Researcher: The target is the putative monooxygenase GME11364 from leotiomyceta: MAAKPTPSVSVHIRLTVDPNKINEFLEISRPMFDAVTAEPLNTFFEMYRDDKTPGVFKLVENWDADIDYMMNVQVKKEYYTPYHTALREILLKPHEVELYSRMPGNEWAKLDVKRYVDQE

The starting minibinder is: SNILTYTIRVNVDGYSFVFKVAYDKDTDEVTKTLTVEKTEETDADVNDLLAILKDFFEKEGKEAEKFLKKR

The two are predicted to dock like this:
């Protein structure tokens, strides 16, 4: 059976948050993060911070879904509304969004699952 | 610079879509542009993809415009 391209979207978001409101940012992000990671089609979601620029964060989300599902189903989920409403009050500029497809197969991907296990 | 910008990049199915909103603080003018480029061989119809992305770009453009004018 020949390998087929798997429909997948990677969403990359850069956020520039008021550095005096980072705790508020983390509080409003928790319910959104929990809701997104509970979605069966979400296969990865991680938040990163920029060590040199307080308040700058990157979100990387991978989805086992195509662009049609992302635009017509996922982005319309109601749980985003309180998140985006609160977020716009603490951002210093609009969020920056890029979407990509994953490379076919897993030749250009590696995940070491045990690095993502809590050890507390 | 007195020109503030917002950009979304969508690279899917062999096409690159770049949507930009630019606000000129001196003239109070908003410009919204979409650039589309075929990036690899594909059977995907660009018009089908645009139909899928239309509402998203429209909503993001309105939110970005409000945000940029606030600055």
């Amino acid at each position: 059976m020949a390998a087929k391209p798997t429909p997948s979207v990677s969403v990359h978001i850069r956020l520039t948050v008021d550095p005096n409101k980072i705790n508020e940012f983390l509080e409003i992000s928790r319910p959104m993060f929990d809701a997104v990671t509970a979605e069966p089609l979400n296969t990865f979601f991680e938040m990163y911070r920029d060590d040199k620029t307080p308040g700058v964060f990157k979100l990387v989300e991978n989805w086992d879904a195509d662009i049609d599902y992302m635009m017509n189903v996922q982005v319309k989920k109601e749980y985003y509304t309180p998140y985006h409403t609160a977020l716009r009050e603490i951002l210093l500029k609009p969020h920056e969004v890029e979407l990509y497809s994953r490379m076919p197969g897993n030749e250009w991907a590696k995940l070491d699952v045990k690095r993502y296990v809590d050890q507390e | 610079s007195n020109i503030l910008t917002y950009t979304i990049r969508v690279n899917v199915d062999g096409y690159s879509f770049v949507f930009k909103v630019a606000y000129d603080k001196d003239t109070d003018e908003v410009t919204k542009t979409l650039t589309v480029e075929k990036t690899e061989e594909t059977d995907a119809d660009v018009n089908d993809l645009l139909a899928i992305l239309k509402d998203f770009f429209e909503k993001e453009g309105k939110e970005a415009e409000k945000f940029l004018k606030k600055r």

Where do they meet?

Modeller: The binder's first strand pairs with the target strand running from Glu96 to Ser101. Its helix lies against the target's helical residues Ile67, Asp68, Met71 and Arg88, and the loop from Leu91 to His95. All structures and binding effects here are computed, not measured, and may be mistaken.

Researcher: What does Asn2Glu/Ile52Arg/Leu53Met do? Binder Asn2 has no steady contact, while Ile52 and Leu53 touch target Ile67 and Met71, with Ile52 also reaching Asp68.

Modeller: Predicted affinity falls sharply. Glu2 stays uninvolved and Met53 keeps leucine's partners. Arg52 keeps target Asp68 and makes a backbone hydrogen bond to Asn72, but leaves Ile67 and Met71. Losing that nonpolar packing may matter, though the replacements cannot be judged separately.

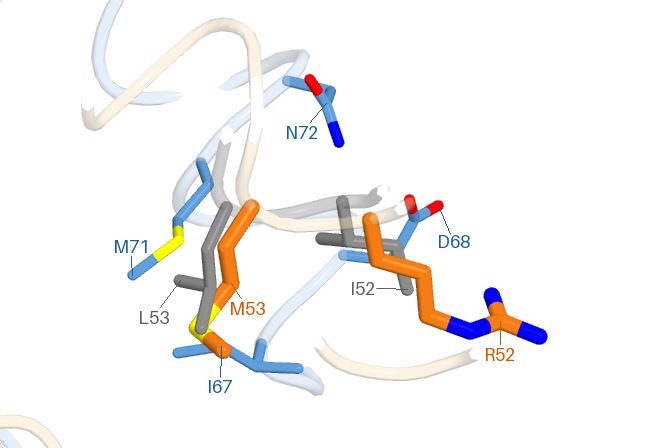
Ile52Arg/Leu53Met, with old side chains gray, new ones orange, and target Ile67, Asp68, Met71 and Asn72 blue. In every panel, a dashed line is a polar contact in that particular model; the text goes by what most predictions agree on, which may be fewer bonds.

Researcher: And Glu60His, where the glutamate hydrogen-bonds to target His95?

Modeller: That is predicted to weaken binding. His60 rests against His95 without the hydrogen bond, a loss that new packing elsewhere, on target Glu96 and Val97, apparently cannot offset.

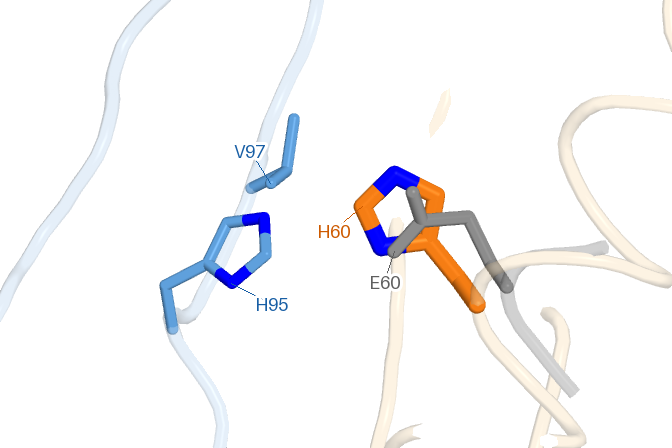
Glu60His beside target His95 and Val97.

Researcher: Binder Phe67 lies against target Arg88 and Leu91 through Pro94. What about Phe67Arg?

Modeller: The mutant is predicted to bind worse. Arg67 touches target Pro94 and hydrogen-bonds to the Leu91 backbone, but the broader packing disappears. A charged side chain probably covers this loop less well than a nonpolar one.

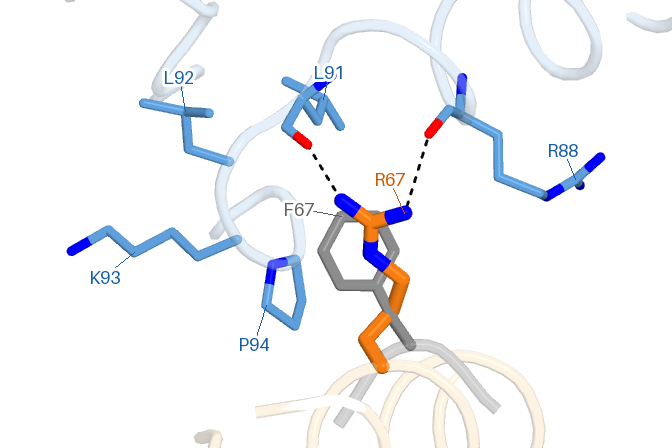
Phe67Arg with target Arg88 and Leu91 through Pro94.

Researcher: How does Glu63Tyr fare? The glutamate forms a salt bridge with target Arg88.

Modeller: Predicted affinity is about the same. Tyr63 lies against target Arg88, Pro94 and His95 and hydrogen-bonds to the His95 backbone. That may balance losing both the salt bridge and binder Phe67's contact with Arg88.

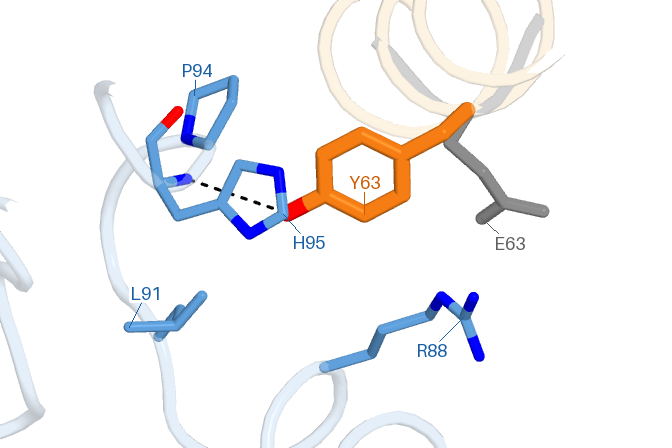
Glu63Tyr among target Arg88, Leu91, Pro94 and His95.

Researcher: What about Leu53Ala, shortening the side chain that meets target Ile67 and Met71?

Modeller: Predicted binding hardly changes. Ala53 keeps only target Met71. Other contacts shift, perhaps compensating: binder Val10 reaches Met71 as Ile52 leaves it, and binder Asp55 forms a salt bridge with target Lys76.

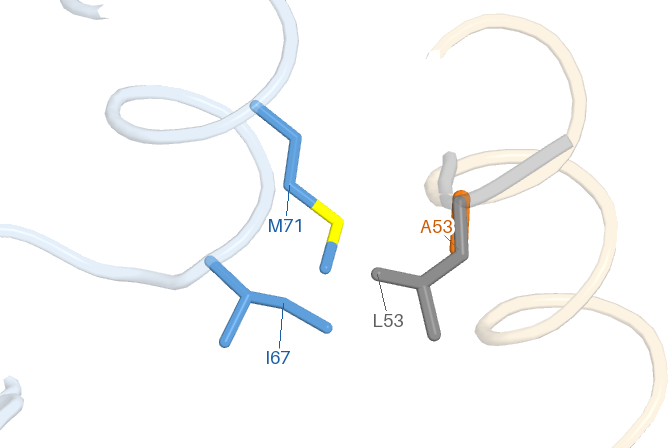
Leu53Ala facing target Ile67 and Met71.

Researcher: The binder's terminal Arg71 hydrogen-bonds to the backbone of target Leu91 and Leu92 and leans on the latter. What does Arg71Leu do?

Modeller: It leaves predicted affinity roughly level. Leu71 only grazes target Leu92, suggesting that those hydrogen bonds contribute little, as is common at a flexible chain end.

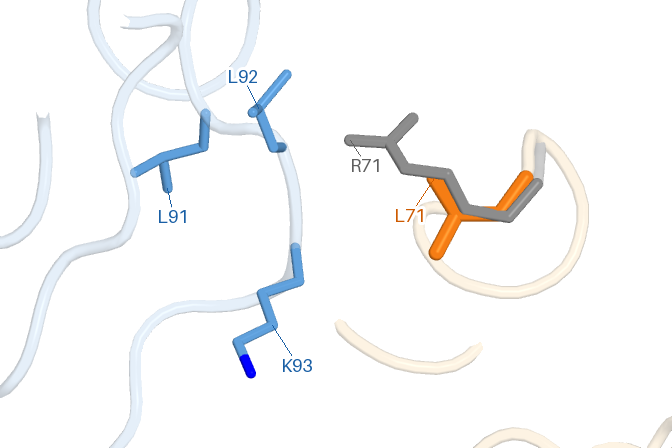
Arg71Leu near target Leu91, Leu92 and Lys93.

Researcher: And Leu68Ile? The leucine touches target Pro94.

Modeller: No real change in binding is predicted. Ile68 has no steady target contact, so leucine's contribution is probably modest.

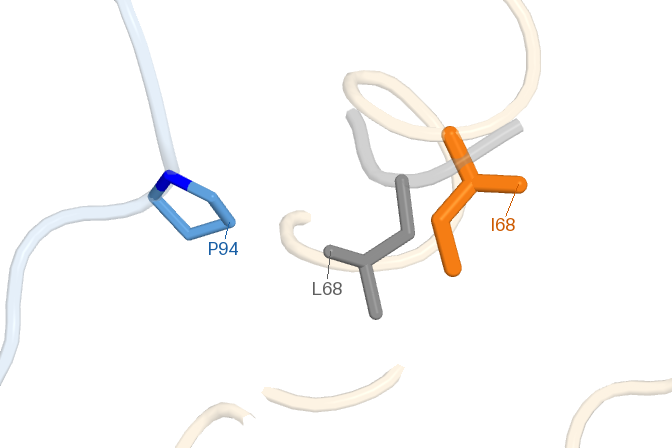
Leu68Ile with target Pro94.

Researcher: What happens with Leu53Trp, at the leucine facing target Ile67 and Met71?

Modeller: It is predicted to impair binding severely. The binder cannot be placed reliably, so there are no contacts to interpret. The large indole ring may simply not fit.

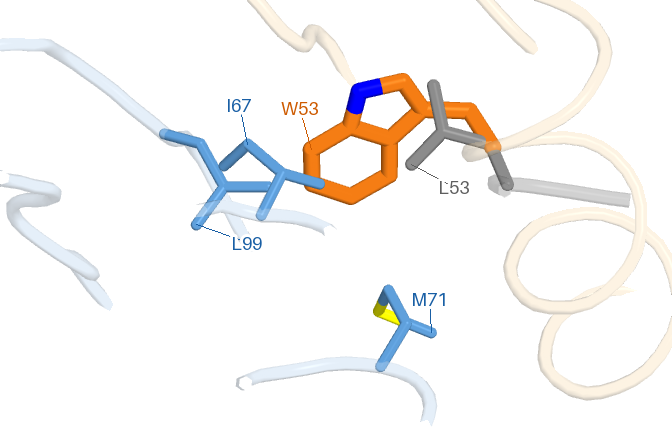
Leu53Trp with target Ile67, Met71 and Leu99.

Researcher: And Leu53Arg, against that same nonpolar pair?

Modeller: Predicted affinity falls steeply. Arg53 keeps target Met71 and forms a salt bridge with Asp68, but leaves Ile67. Binder Ile52 loses both nonpolar partners, and binder Asn11 loses its backbone bond to target Ser101. Accommodating a long, charged side chain seems to cost more than the salt bridge returns.

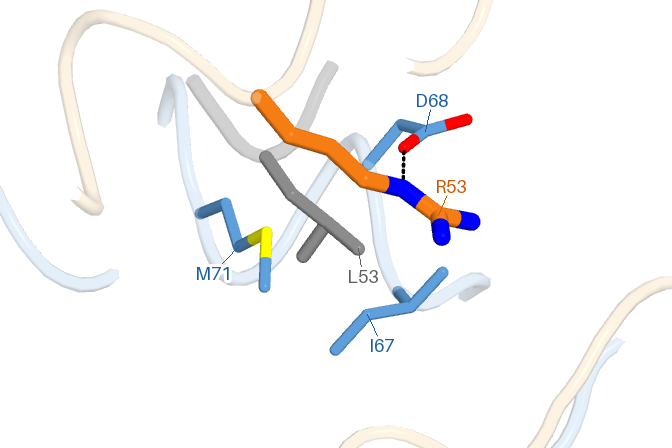
Leu53Arg beside target Ile67, Asp68 and Met71.

Researcher: On the binder strand, Tyr6 rests against target Pro94 and His95. What does Tyr6Phe change?

Modeller: The mutant is predicted to bind about equally well. Phe6 keeps both partners, so the hydroxyl appears dispensable.

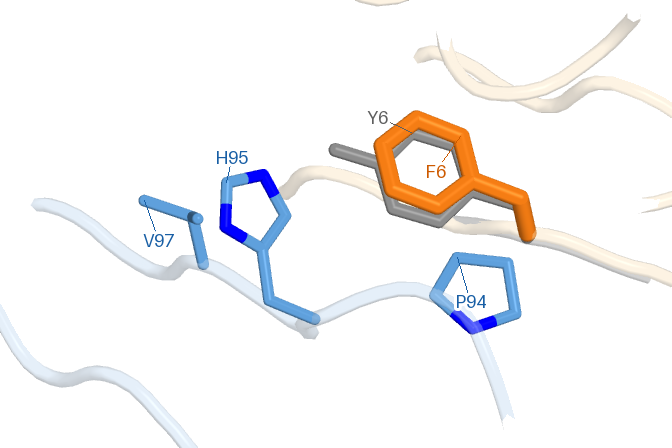
Tyr6Phe near target Pro94, His95 and Val97.

Researcher: What about Arg9Ile? The arginine's backbone pairs with target Val97 and Leu99, while its side chain lies along Glu98 and forms a salt bridge with it.

Modeller: Predicted affinity holds about steady. Ile9 keeps the pairing and packing without the salt bridge, suggesting that strand geometry matters more here than charge.

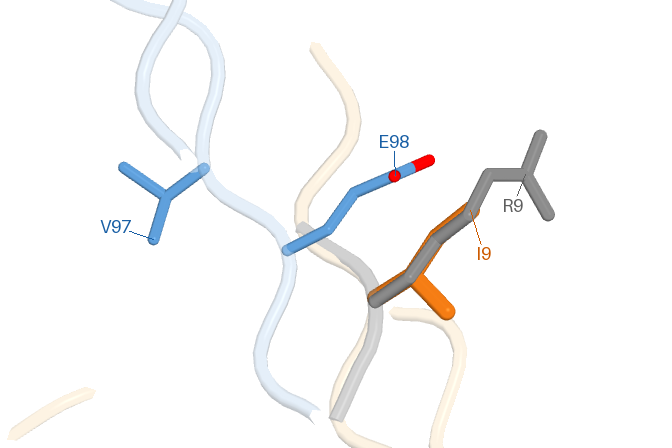
Arg9Ile across from target Val97 and Glu98.

Researcher: And Tyr6Asn, exchanging the ring on target Pro94 and His95 for a small amide?

Modeller: That is predicted to strengthen binding, and this mutant takes over from the starting sequence as the working design. Asn6 touches only target Pro94, so the contacts do not explain the gain. Since phenylalanine behaves like tyrosine, a smaller or more polar residue may sit more easily beside this loop.

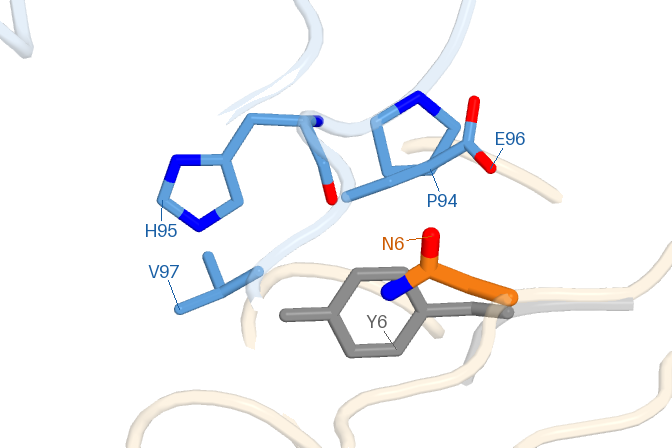
Tyr6Asn with target Pro94 through Val97.

Researcher: On that background, what does Leu53His do at the contact with target Ile67 and Met71?

Modeller: The mutant is predicted to bind far worse. His53 keeps only target Ile67. Despite some new contacts elsewhere, binder Ile8, Asn11 and Val12 lose target Val97, Ser101 and Ile67, respectively. With alanine tolerated, the likely problem at position 53 is bulk or polarity.

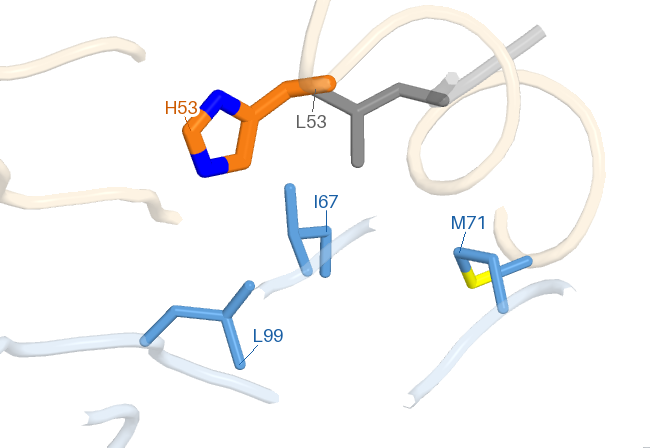
Leu53His facing target Ile67, Met71 and Leu99.

Researcher: How about Val10Ile/Lys66Glu/Lys70Glu? In the binder, Val10 touches target Leu99, Lys66 has no steady partner, and Lys70 just brushes target Arg88.

Modeller: Predicted affinity rises, and all three replacements join the working design. Ile10 stays on target Leu99, neither new glutamate makes a steady contact, and binder Glu63 loses its salt bridge to Arg88. Fuller nonpolar packing or a more favorable overall charge could be responsible, but no single replacement can be credited.

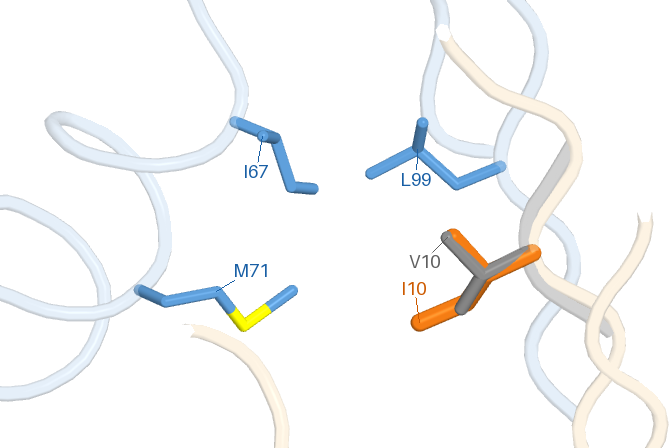
Val10Ile with target Ile67, Met71 and Leu99.

Researcher: What does Leu68Tyr do, where the leucine meets target Pro94?

Modeller: It is predicted to improve binding and enters the working design. Tyr68 still touches Pro94. The backbones of binder Thr5 and Thr7 gain hydrogen bonds to target Lys93 and Glu96, respectively, and binder Asn6 reaches Glu96, while binder Asn11 loses its bond to target Ser101. Aromatic rings often sit well against proline, and this one may help settle the nearby end of the strand.

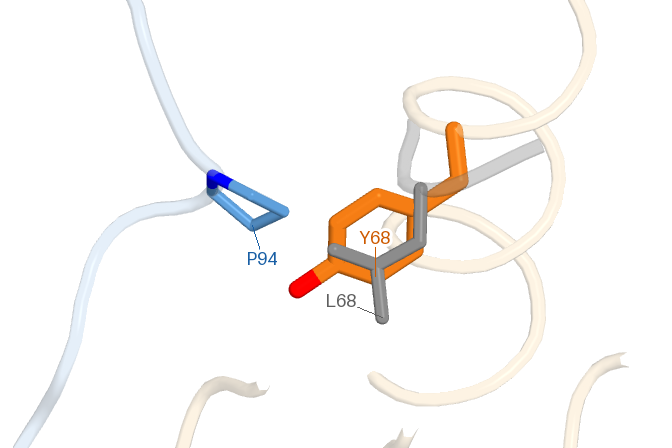
Leu68Tyr beside target Pro94.

Researcher: Binder Asn11 now pairs with the backbone of target Leu99 and touches Tyr100. What about Asn11Gln?

Modeller: Predicted binding is essentially unchanged. Gln11 makes the same contacts, so its extra length seems to add nothing.

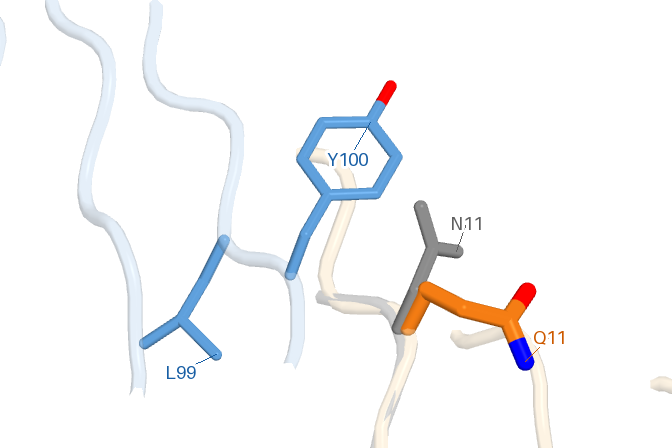
Asn11Gln across from target Leu99 and Tyr100.

Researcher: And Asn11Ser, starting from those same asparagine contacts?

Modeller: Predicted affinity again stays about level. Ser11 pairs with the backbone of target Leu99 and Ser101 but leaves Tyr100, and binder Val12 loses target Ile67. Added pairing may offset lost packing.

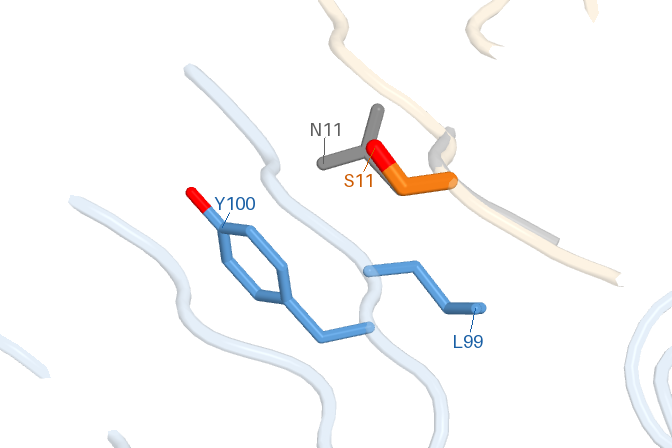
Asn11Ser with target Leu99 and Tyr100.

Researcher: What about Phe67Met? In the working design, that ring covers target Leu91 through Pro94.

Modeller: The mutant is predicted to bind much as before. Met67 touches target Arg88, Leu91, Lys93 and Pro94, while binder Glu63 and Glu66 form salt bridges with Arg88. Methionine probably preserves the nonpolar coverage that arginine gives up.

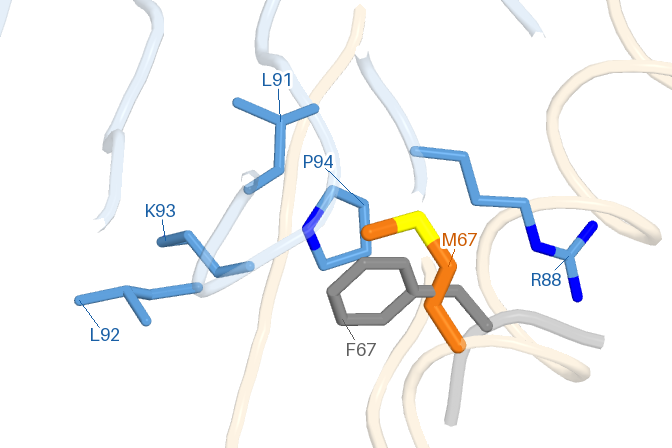
Phe67Met against target Arg88 and Leu91 through Pro94.

Researcher: And Thr7Lys? The threonine's backbone hydrogen-bonds to target Glu96 and Val97.

Modeller: There is little difference in predicted affinity. Lys7 keeps those bonds, presumably because they do not involve the side chain. A salt bridge appears between binder Glu66 and target Arg88, without evident benefit.

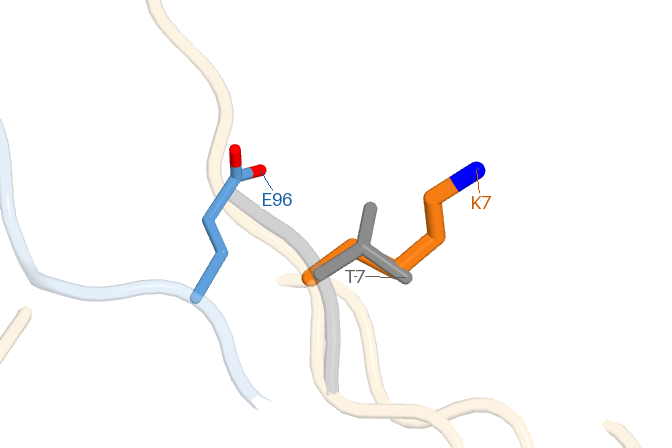
Thr7Lys beside target Glu96.

Researcher: Which design ranks highest overall?

Modeller: The one carrying Tyr6Asn/Val10Ile/Lys66Glu/Leu68Tyr/Lys70Glu, which has a confidently modelled interface and is predicted to bind far better than the start: SNILTNTIRINVDGYSFVFKVAYDKDTDEVTKTLTVEKTEETDADVNDLLAILKDFFEKEGKEAEEFYKER

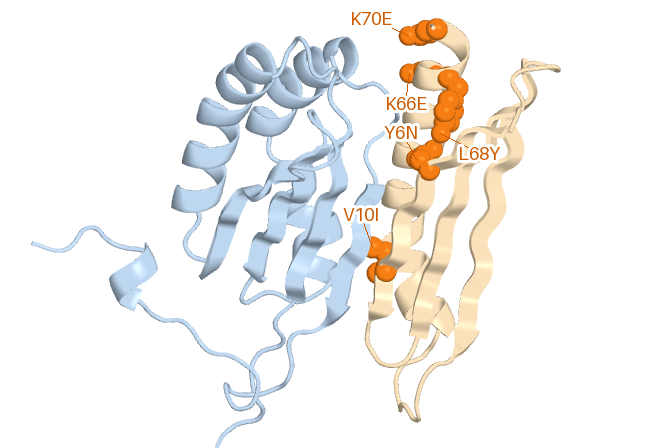
The final complex, with the target pale blue, the binder pale orange and side chains that differ from the start as orange spheres.

Researcher: What does this target want from a binder?

Modeller: The predictions favor a strand whose positions 7, 9 and 11 pair with the backbone of target Val97 and Leu99, with some freedom in their side chains. Between and beyond them, branched nonpolar residues at 8, 10 and 12 meet target Val97, Leu99 and Ile67. At binder position 6, asparagine is favored over tyrosine or phenylalanine.

On the binder helix, the predictions favor leucine or alanine at 53, facing target Met71, and probably a nonpolar neighbor at 52. They also favor glutamate at 60 to hydrogen-bond with target His95, phenylalanine or methionine at 67 to cover the loop, and tyrosine at 68 against target Pro94. Binder positions 63 and 71 appear more forgiving. The choices to avoid, on these predictions, are histidine at 60, arginine at 67 and, above all, tryptophan, arginine or histidine at 53.